The starting design is a helical minibinder of 93 residues, and its model does not settle into any reliable position on the target, an acyl carrier protein from Corynebacterium. All structures and binding effects described here are computer predictions, not measurements.

Target sequence: MLLLMTSIDSPDSGIERRTADLKTLAGILQDTTGVDASEITPDTNLVEDLHISSLSLIETTVRAEEALGVQLEDEHVLSFNTVGDFLDYVDGLRVLSAREKTGAQ

Starting binder sequence: SPFSLEDLEEFFEELEEIFDSDPSREEIIRFLEELRRSLRSPEAREIVRRMIEAVRRADFGSRAGRFSVFRQVYRFLLLMARFRRRRRRRARQ

A model of the two together, with the target as the first chain:
């Protein structure tokens, strides 16, 4: 009698948040790398496809923290290979934040 | 305002040059001391002072330690630039 996860998703589901986050991050990456945001997908490789420099990665990280409302740890950022890795990390941070603080303050 | 417009652009240019040159700890500290001296706000100067102390303690042999330092500096300058741009748009009339 339990509904499938896909049938109980709401407009605020993690899938819709991830889609919005991708759009935001792709816009930032367009600004910092010059690659058109419409060409950026979760499979896009930061080094091989975007040729992101260390400085562009720093700028991207700072702007992403502000735009997405998260705090990104340096070791994790330096470990990312793809845009999807970035999004996966953000998803995890949002889930933890939402579970801890939604009712208290 | 803690910066003139000309000073801020010069600091971004210098930061970009420093980052490209694989700088020593001492070069970063010198940059930050220069930045701190150009600031009028006690709060902004304290932020930069804390950045200098972080650089003194950073593991500059590690990529993560260097990344952390440059991210803090860049974030500070970016916030100052955004504050400046809003005032510039008004003043250009």
């Amino acid at each position: 009698m339990l509904l499938l996860m896909t049938s109980i998703d709401s407009p605020d589901s993690g899938i819709e948040r991830r889609t919005a986050d991708l759009k935001t991050l792709a816009g930032i990456l367009q600004d910092t790398t010059g690659v058109d945001a419409s060409e950026i997908t979760p499979d896009t490789n930061l080094v091989e496809d975007l040729h992101i420099s260390s400085l562009s990665l720093i700028e991207t990280t700072v702007r992403a923290e502000e735009a997405l409302g998260v705090q990104l740890e340096d070791e994790h950022v330096l470990s990312f290979n793809t845009v999807g890795d970035f999004l996966d990390y953000v998803d995890g941070l949002r889930v933890l934040s939402a579970r801890e603080k939604t009712g208290a303050q | 305002s803690p910066f003139s417009l000309e000073d801020l652009e010069e600091f971004f240019e210098e930061l970009e040059e420093i980052f490209d040159s694989d700088p020593s700890r001492e070069e970063i500290i010198r940059f930050l001391e220069e930045l701190r001296r150009s600031l009028r706000s006690p709060e902004a100067r304290e932020i930069v002072r804390r950045m200098i102390e972080a650089v003194r303690r950073a593991d500059f042999g590690s990529r993560a330690g260097r990344f952390s330092v440059f991210r803090q500096v860049y974030r500070f300058l970016l916030l100052m630039a955004r504050f400046r741009r809003r005032r510039r748009r008004r003043a250009r009339q």

Each design makes substitutions in the parent, meaning the best binder so far, and is compared with it.

## Design 1: p.Glu16Arg and p.Leu78Tyr

Binder Glu16 lies in helix 1 and Leu78 in helix 4, and neither has contacts that can be assigned. Together, p.Glu16Arg and p.Leu78Tyr are predicted to boost binding, and this design becomes the parent. Arg16 touches target Leu55 and forms a salt bridge with Glu59, while Tyr78 lies against target Val62, Arg63 and Glu66. A positive charge probably suits this acidic surface better, and the ring may cover more of it, though the two effects cannot be separated.

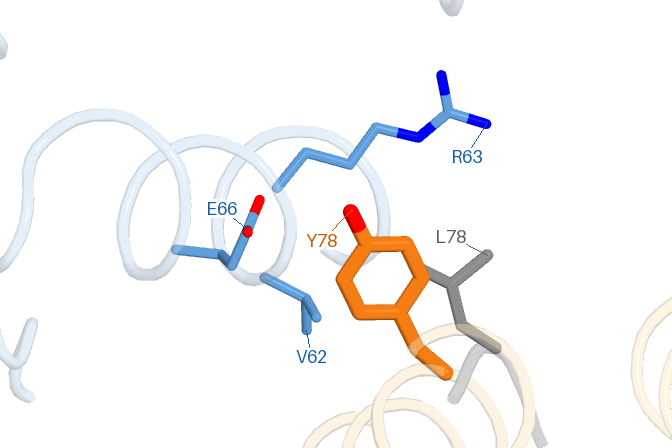
The substitution p.Leu78Tyr, with the old side chain in gray, the new one in orange, and target Val62, Arg63 and Glu66 in blue. In every panel, a dashed line is a polar contact in that particular model; only those that persist from model to model count as bonds in the text.

## Design 2: p.Phe19Trp and p.Arg86His

In helix 1, p.Phe19Trp enlarges a ring that rests on target Ser54, Leu55 and Ile58. In helix 4, p.Arg86His replaces a residue that only grazes target Glu66. Computed binding is essentially unchanged, and the parent stays. Tryptophan meets the same residues and histidine makes no lasting contact, suggesting that neither the extra bulk nor the fringe charge matters much.

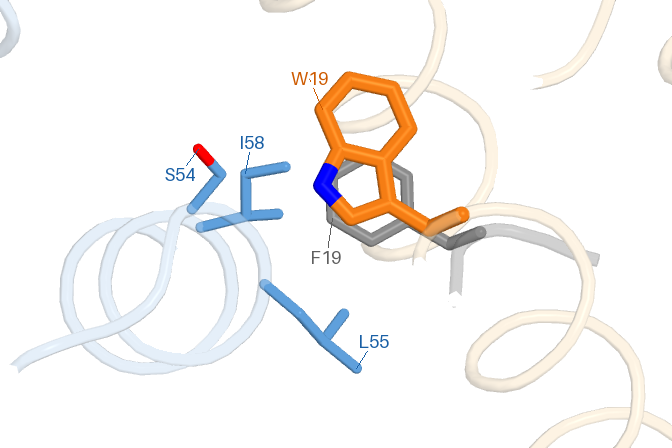
The substitution p.Phe19Trp beside target Ser54, Leu55 and Ile58.

## Design 3: p.Arg16Lys and p.Tyr74Lys

Here p.Arg16Lys keeps a positive charge near target Leu55 and Glu59, while p.Tyr74Lys removes a helix 4 ring that covers target Ile58, Glu59 and Val62. Computed binding goes down sharply, and the pair is dropped. The binder no longer docks reliably. Loss of the ring is a plausible cause, since lysine covers nonpolar surface poorly, but the change at position 16 may contribute.

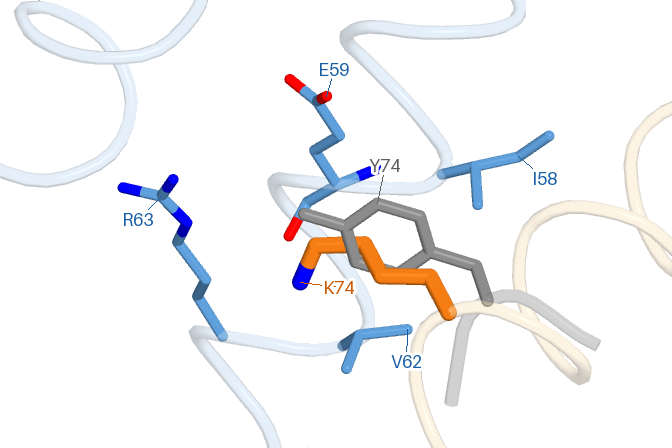
The substitution p.Tyr74Lys laid onto the parent's pose, with target Ile58, Glu59, Val62 and Arg63.

## Design 4: p.Phe67Ala and p.Phe70Asn

In binder helix 4, Phe67 nestles among target Leu57, Ile58, Asp74, Val77 and Leu78, and binder Phe70 touches target Ile58. The design with p.Phe67Ala and p.Phe70Asn comes out behind in the prediction and is not kept. Its placement is uncertain, possibly because a methyl group and a small amide leave this mostly hydrophobic patch uncovered.

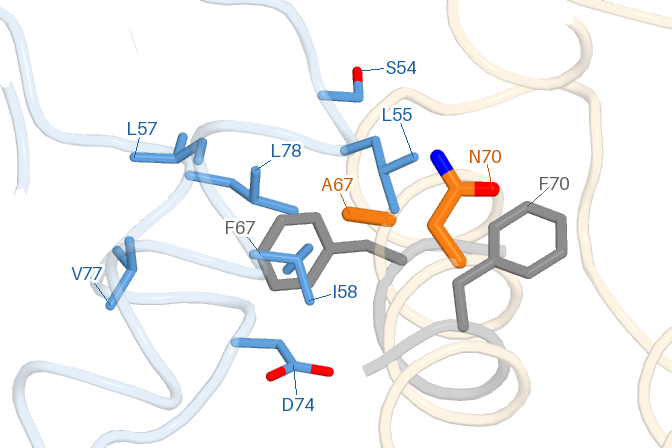
The substitutions p.Phe67Ala and p.Phe70Asn near target Leu57, Ile58, Val77 and Leu78.

## Design 5: p.Phe67Lys and p.Tyr74Pro

With p.Phe67Lys, a charge replaces the ring in that same patch, and p.Tyr74Pro removes the ring over target Ile58, Glu59 and Val62. The pair is computed to be strongly unfavorable and is discarded. No dependable binding position emerges. Burying lysine is generally costly, and proline, which lacks a backbone amide hydrogen, may also distort helix 4.

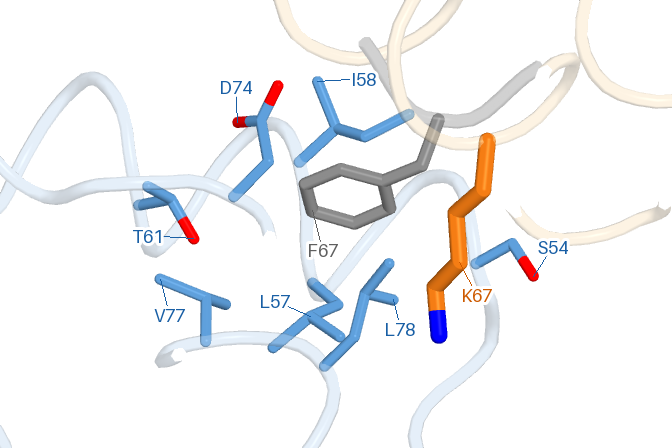
The substitution p.Phe67Lys laid onto the parent's pose, near target Leu57, Ile58, Asp74, Val77 and Leu78.

## Design 6: p.Arg16Leu and p.Arg75Val

Binder Arg16 touches target Leu55 and pairs with Glu59. Binder Arg75, in helix 4, touches target Val62 and pairs with Glu65. Making both nonpolar, with p.Arg16Leu and p.Arg75Val, is predicted to diminish binding greatly, so the arginines stay. The modelled complex becomes ill-defined, probably because neither replacement can form a salt bridge with the target's glutamates.

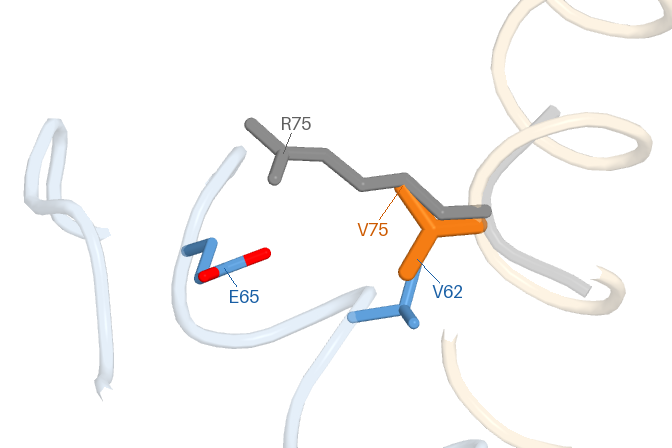
The substitution p.Arg75Val laid onto the parent's pose, with target Val62 and Glu65.

## Design 7: p.Arg71Tyr and p.Tyr74Ser

Binder Arg71, in helix 4, runs along target Ile58, Thr61 and Val62, forms salt bridges with Glu65 and Asp74, and donates a hydrogen bond to the backbone of Leu72. This design combines p.Arg71Tyr with p.Tyr74Ser, which shrinks the side chain over target Ile58, Glu59 and Val62. It comes out far behind in the prediction and is set aside. With no clear docking position, the likely lesson is that a ring at 71 cannot make up for losing both the polar network and the ring at 74.

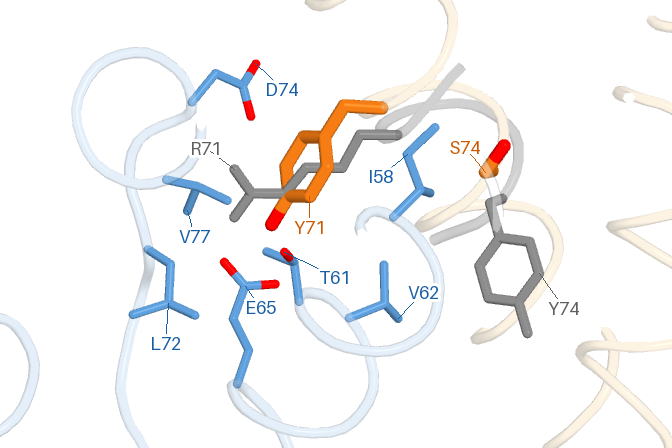
The substitutions p.Arg71Tyr and p.Tyr74Ser laid onto the parent's pose, near target Ile58, Val62, Glu65, Leu72 and Asp74.

## Design 8: p.Phe19Trp and p.Arg75Leu

The substitution p.Phe19Trp returns beside target Ser54, Leu55 and Ile58, now with p.Arg75Leu at the contact with target Val62 and Glu65. Computed binding goes down, and the parent stands. The binder's position is again uncertain. Because Trp19 is tolerated in design 2, suspicion falls on Leu75, which cannot pair with target Glu65.

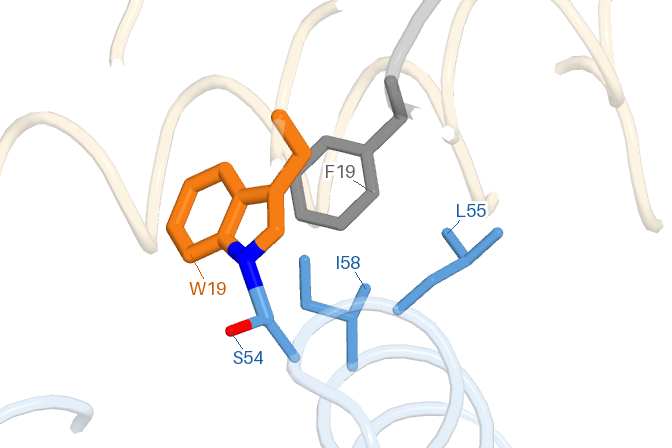
The substitution p.Phe19Trp with target Ser54, Leu55 and Ile58.

## Design 9: p.Arg71Lys and p.Tyr74Arg

Here p.Arg71Lys preserves the charge between target Glu65 and Asp74, and p.Tyr74Arg adds one where the ring meets target Ile58, Glu59 and Val62. The combination is computed to be highly unfavorable and is not adopted. The model finds no settled arrangement. Positive charge alone seems insufficient: lysine has fewer hydrogen-bond donors than arginine, and arginine is an imperfect stand-in for an aromatic ring.

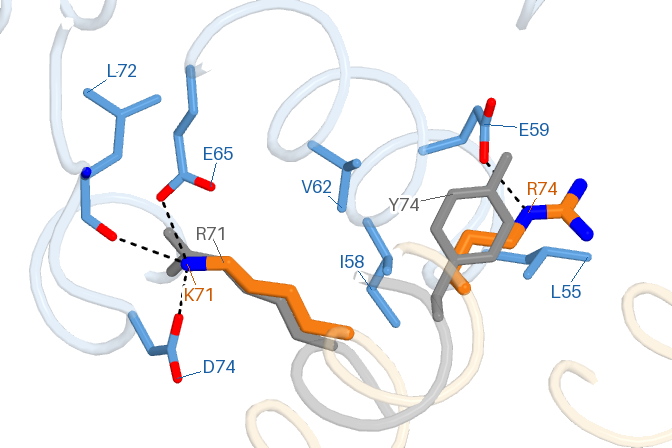
The substitutions p.Arg71Lys and p.Tyr74Arg near target Ile58, Glu59, Val62, Glu65 and Asp74.

## Design 10: p.Tyr74Arg and p.Arg75Asn

The substitutions p.Tyr74Arg and p.Arg75Asn alter neighbors that both touch target Val62, the first also meeting Ile58 and Glu59 and the second Glu65. Computed binding goes down steeply, leaving the parent in place. New contacts cannot be assigned with confidence, but shifting the arginine by one position presumably sacrifices both the ring's packing and a well-aimed salt bridge.

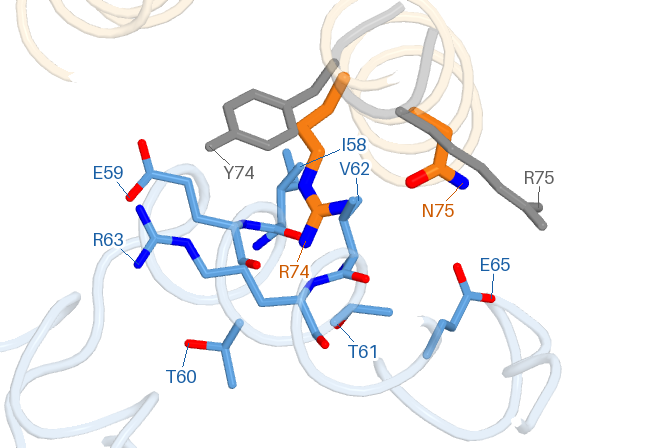
The substitutions p.Tyr74Arg and p.Arg75Asn laid onto the parent's pose, near target Ile58, Glu59, Val62 and Glu65.

## Design 11: p.Phe67Trp and p.Tyr74His

Both positions stay aromatic: p.Phe67Trp enlarges the ring in the patch around target Leu57 and Val77, and p.Tyr74His shrinks the one over target Ile58 and Val62. The pair is predicted to diminish binding severely and is dropped. Docking becomes unreliable, which suggests that ring size and polarity matter at one or both sites.

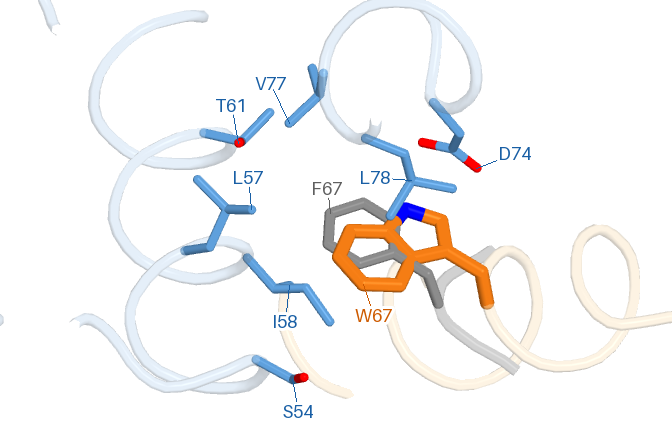
The substitution p.Phe67Trp near target Leu57, Ile58, Thr61, Asp74, Val77 and Leu78.

## Design 12: p.Arg75Gly and p.Tyr78Val

With p.Arg75Gly, the side chain reaching target Val62 and Glu65 disappears, while p.Tyr78Val shortens the one against target Val62, Arg63 and Glu66. The parent comes out far ahead in the prediction and is retained. The variant has no well-defined position. It probably leaves target Val62 exposed, and both new residues are comparatively poor helix formers.

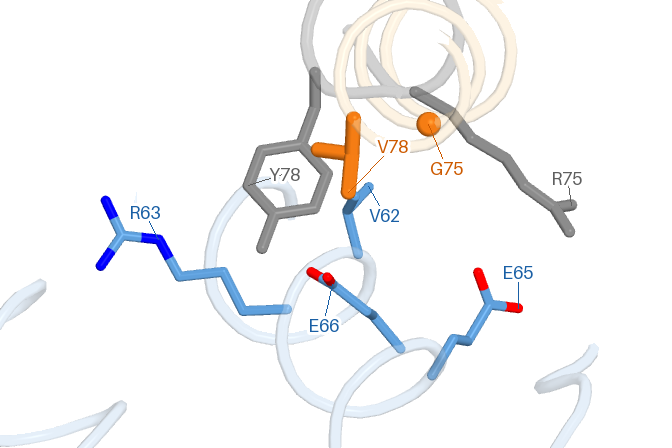
The substitutions p.Tyr78Val and p.Arg75Gly with target Val62, Arg63, Glu65 and Glu66.

## Design 13: p.Phe67Met and p.Arg82Leu

Here p.Phe67Met puts a flexible, nonpolar chain in place of the ring near target Leu57 and Val77, and p.Arg82Leu removes a helix 4 salt bridge to target Glu66. Predicted binding holds about level, so the parent stays. Met67 moves to target Ser54 and Leu55, and Leu82 has no regular partner. Helix 1 loses some contacts, but binder Phe70 gains target Leu55 and Glu59, and binder Tyr74 hydrogen-bonds to target Arg63. This rearrangement may offset the losses.

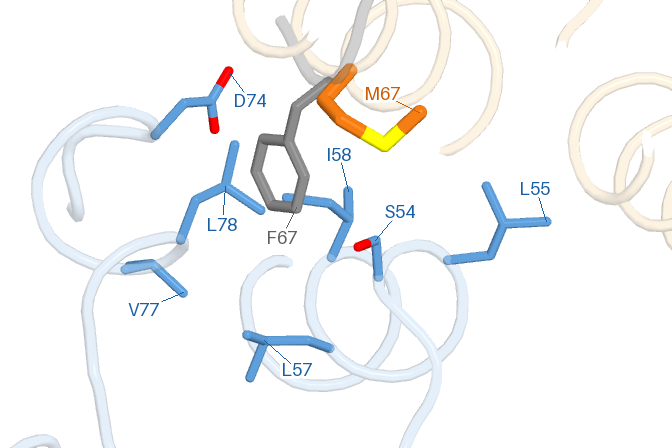
The substitution p.Phe67Met near target Ser54, Leu55, Leu57, Ile58 and Val77.

## Design 14: p.Phe70Arg and p.Arg87Glu

In helix 4, p.Phe70Arg replaces a ring touching target Ile58, and p.Arg87Glu reverses a charge that has no consistent target contact. Computed binding goes up markedly, making this the new parent. Arg70 still touches target Ile58, and Glu87 remains free of the target. Binder Arg71 and Tyr78 gain hydrogen bonds to target Thr61 and Glu66 respectively, while binder Phe19 and Phe67 lose some packing. Arginine may offer a nonpolar stem with a charge suited to an acidic target, but the contacts do not fully explain so large a gain or show which substitution supplies it.

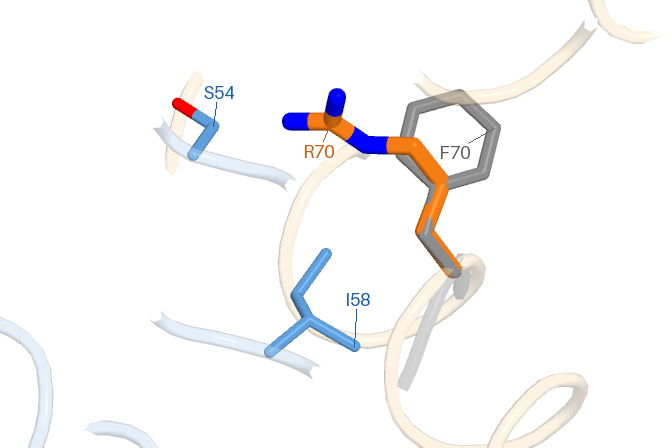
The substitution p.Phe70Arg beside target Ser54 and Ile58.

## Design 15: p.Ser68Ala and p.Arg82Gln

In helix 4, p.Ser68Ala removes a hydroxyl that hydrogen-bonds to target Asp74, and p.Arg82Gln neutralizes the partner of target Glu66. The pair is computed to be unfavorable and is not carried forward. Both new residues merely brush those acids. The lost polar bonds are the likely cause, although design 13 suggests that binder Arg82 can be spared in some settings.

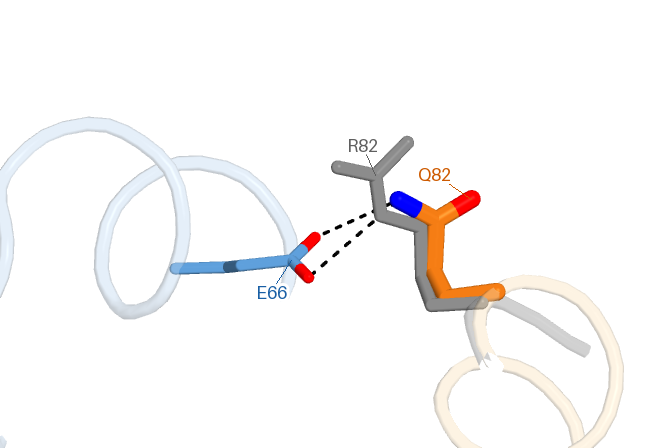
The substitution p.Arg82Gln beside target Glu66.

## Design 16: p.Ser38Ala and p.Ser41Asp

The substitutions p.Ser38Ala, in helix 2, and p.Ser41Asp, in a loop, change serines that make no lasting contact with the target. The design comes out behind in the prediction, and both serines are kept. Neither new residue engages the target, and binder Phe67 and Arg71 even gain some packing, so the contacts do not explain this result.

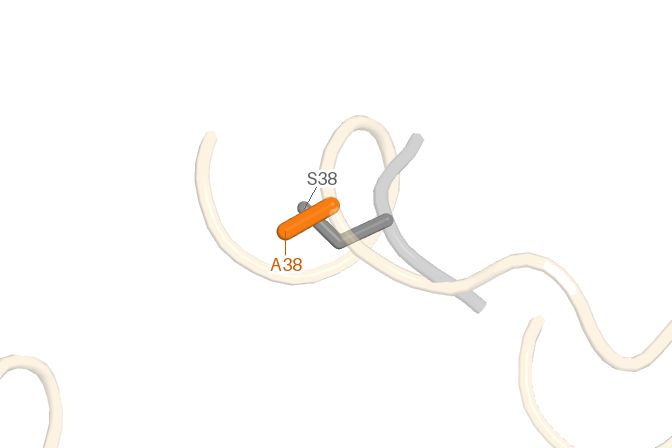
The substitution p.Ser38Ala, with no target residue close enough to be drawn.

## Design 17: p.Phe67Trp and p.Arg75Asn

Binder Phe67 now sits among target Leu57, Ile58, Val77 and Leu78, and binder Arg75 still meets target Val62 and Glu65. Introducing p.Phe67Trp and p.Arg75Asn is predicted to diminish binding greatly, so the parent remains. Trp67 adds contacts with target Thr61 and Asp74. Asn75 keeps target Val62 but loses the salt bridge, and binder Arg71 loses its hydrogen bond to target Thr61. Broader packing apparently cannot repay these polar losses, and the larger ring may itself crowd the site.

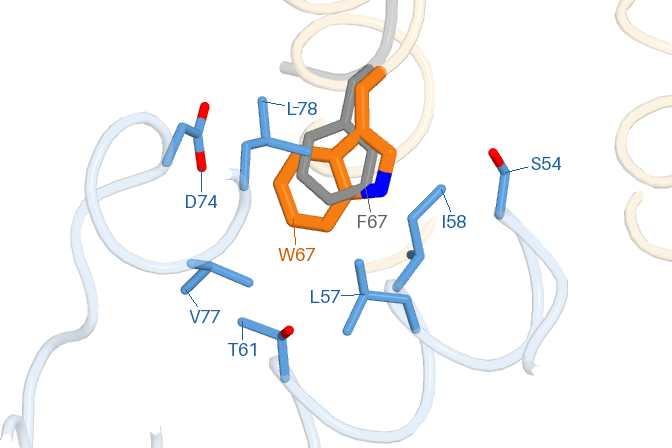
The substitution p.Phe67Trp among target Leu57, Ile58, Thr61, Asp74, Val77 and Leu78.

## Design 18: p.Asp20Arg and p.Ala64Leu

Two marginal side chains grow: p.Asp20Arg in helix 1, where aspartate skims target Leu55, and p.Ala64Leu in helix 4, where alanine just reaches target Leu78. The pair is computed to be favorable, and this design becomes the parent. Arg20 rests against target Leu55, and Leu64 against target Asp74, Glu75 and Leu78. Among other shifts, binder Arg70 gains a hydrogen bond to target Ser54, while those to target Thr61 and Glu66 disappear. The longer side chains probably extend the interface, and removing a negative charge may also help.

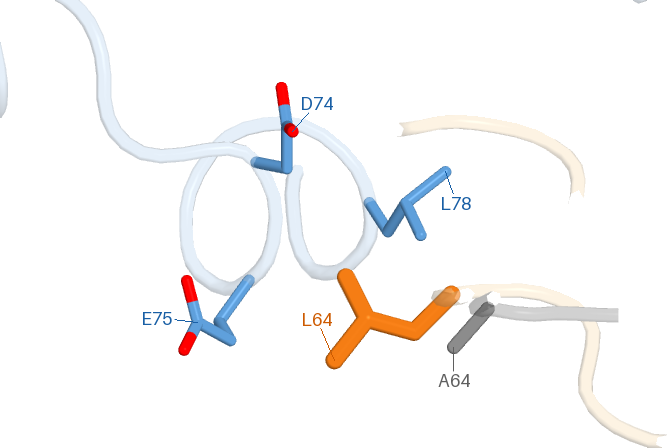
The substitution p.Ala64Leu with target Asp74, Glu75 and Leu78.

## Design 19: p.Arg16Asp and p.Arg75Lys

Here p.Arg16Asp reverses the charge paired with target Glu59, and p.Arg75Lys conserves the one beside target Val62 and Glu65. Computed binding goes down, and neither substitution is kept. Lys75 preserves both packing and salt bridge, whereas Asp16 loses target Glu59 and only grazes Leu55. Binder Arg70 also loses its bond to target Ser54, though binder Tyr78 regains one to target Glu66. The charge reversal is the likelier cause, but it is not tested alone.

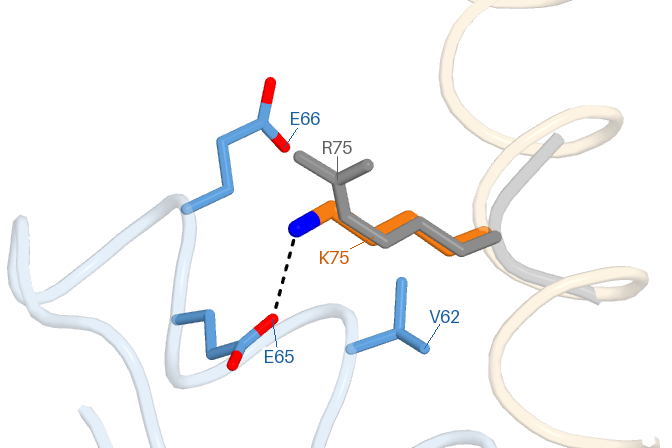
The substitution p.Arg75Lys with target Val62, Glu65 and Glu66.

## What the predictions favor

Design 18 is the best overall, with a confidently modelled interface and predicted binding far ahead of the start. It carries p.Glu16Arg, p.Asp20Arg, p.Ala64Leu, p.Phe70Arg, p.Leu78Tyr and p.Arg87Glu.

Final binder sequence: SPFSLEDLEEFFEELREIFRSDPSREEIIRFLEELRRSLRSPEAREIVRRMIEAVRRADFGSRLGRFSVRRQVYRFLYLMARFRRRERRRARQ

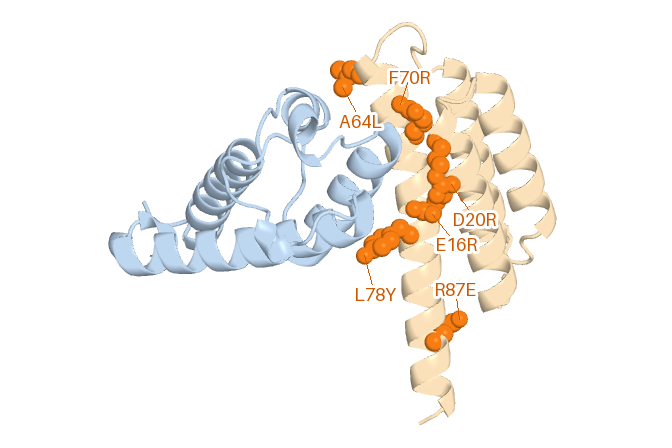
The final complex, with the target in pale blue, the binder in pale orange, and side chains that differ from the start as orange spheres.

The target offers a mostly helical surface whose nonpolar residues, including Ile58, Val62 and Leu78, are bordered by acids. The predictions favor covering the nonpolar part with binder helix 4: tyrosines at 74 and 78 over target Val62, a sizeable hydrophobic residue such as phenylalanine at 67, and leucine at 64 on the edge.

Around this core, they favor long, positive side chains placed to meet particular acids. Binder Arg71 spans target Glu65 and Asp74, and binder Arg75, Arg82 and Arg16 pair with target Glu65, Glu66 and Glu59 respectively. Binder Ser68 and Arg70 add hydrogen bonds, while binder Phe19 and Arg20 cover target Leu55.

Because the substitutions come in pairs, preferences at single positions remain inferences. Still, every design that replaces binder Tyr74 or Arg71 falls far behind in predicted binding, as do most that remove the charge at 75. The predictions favor keeping these residues, and avoiding an acid at binder position 16, a tiny, charged or oversized side chain at 67, and proline or glycine within the binding helix.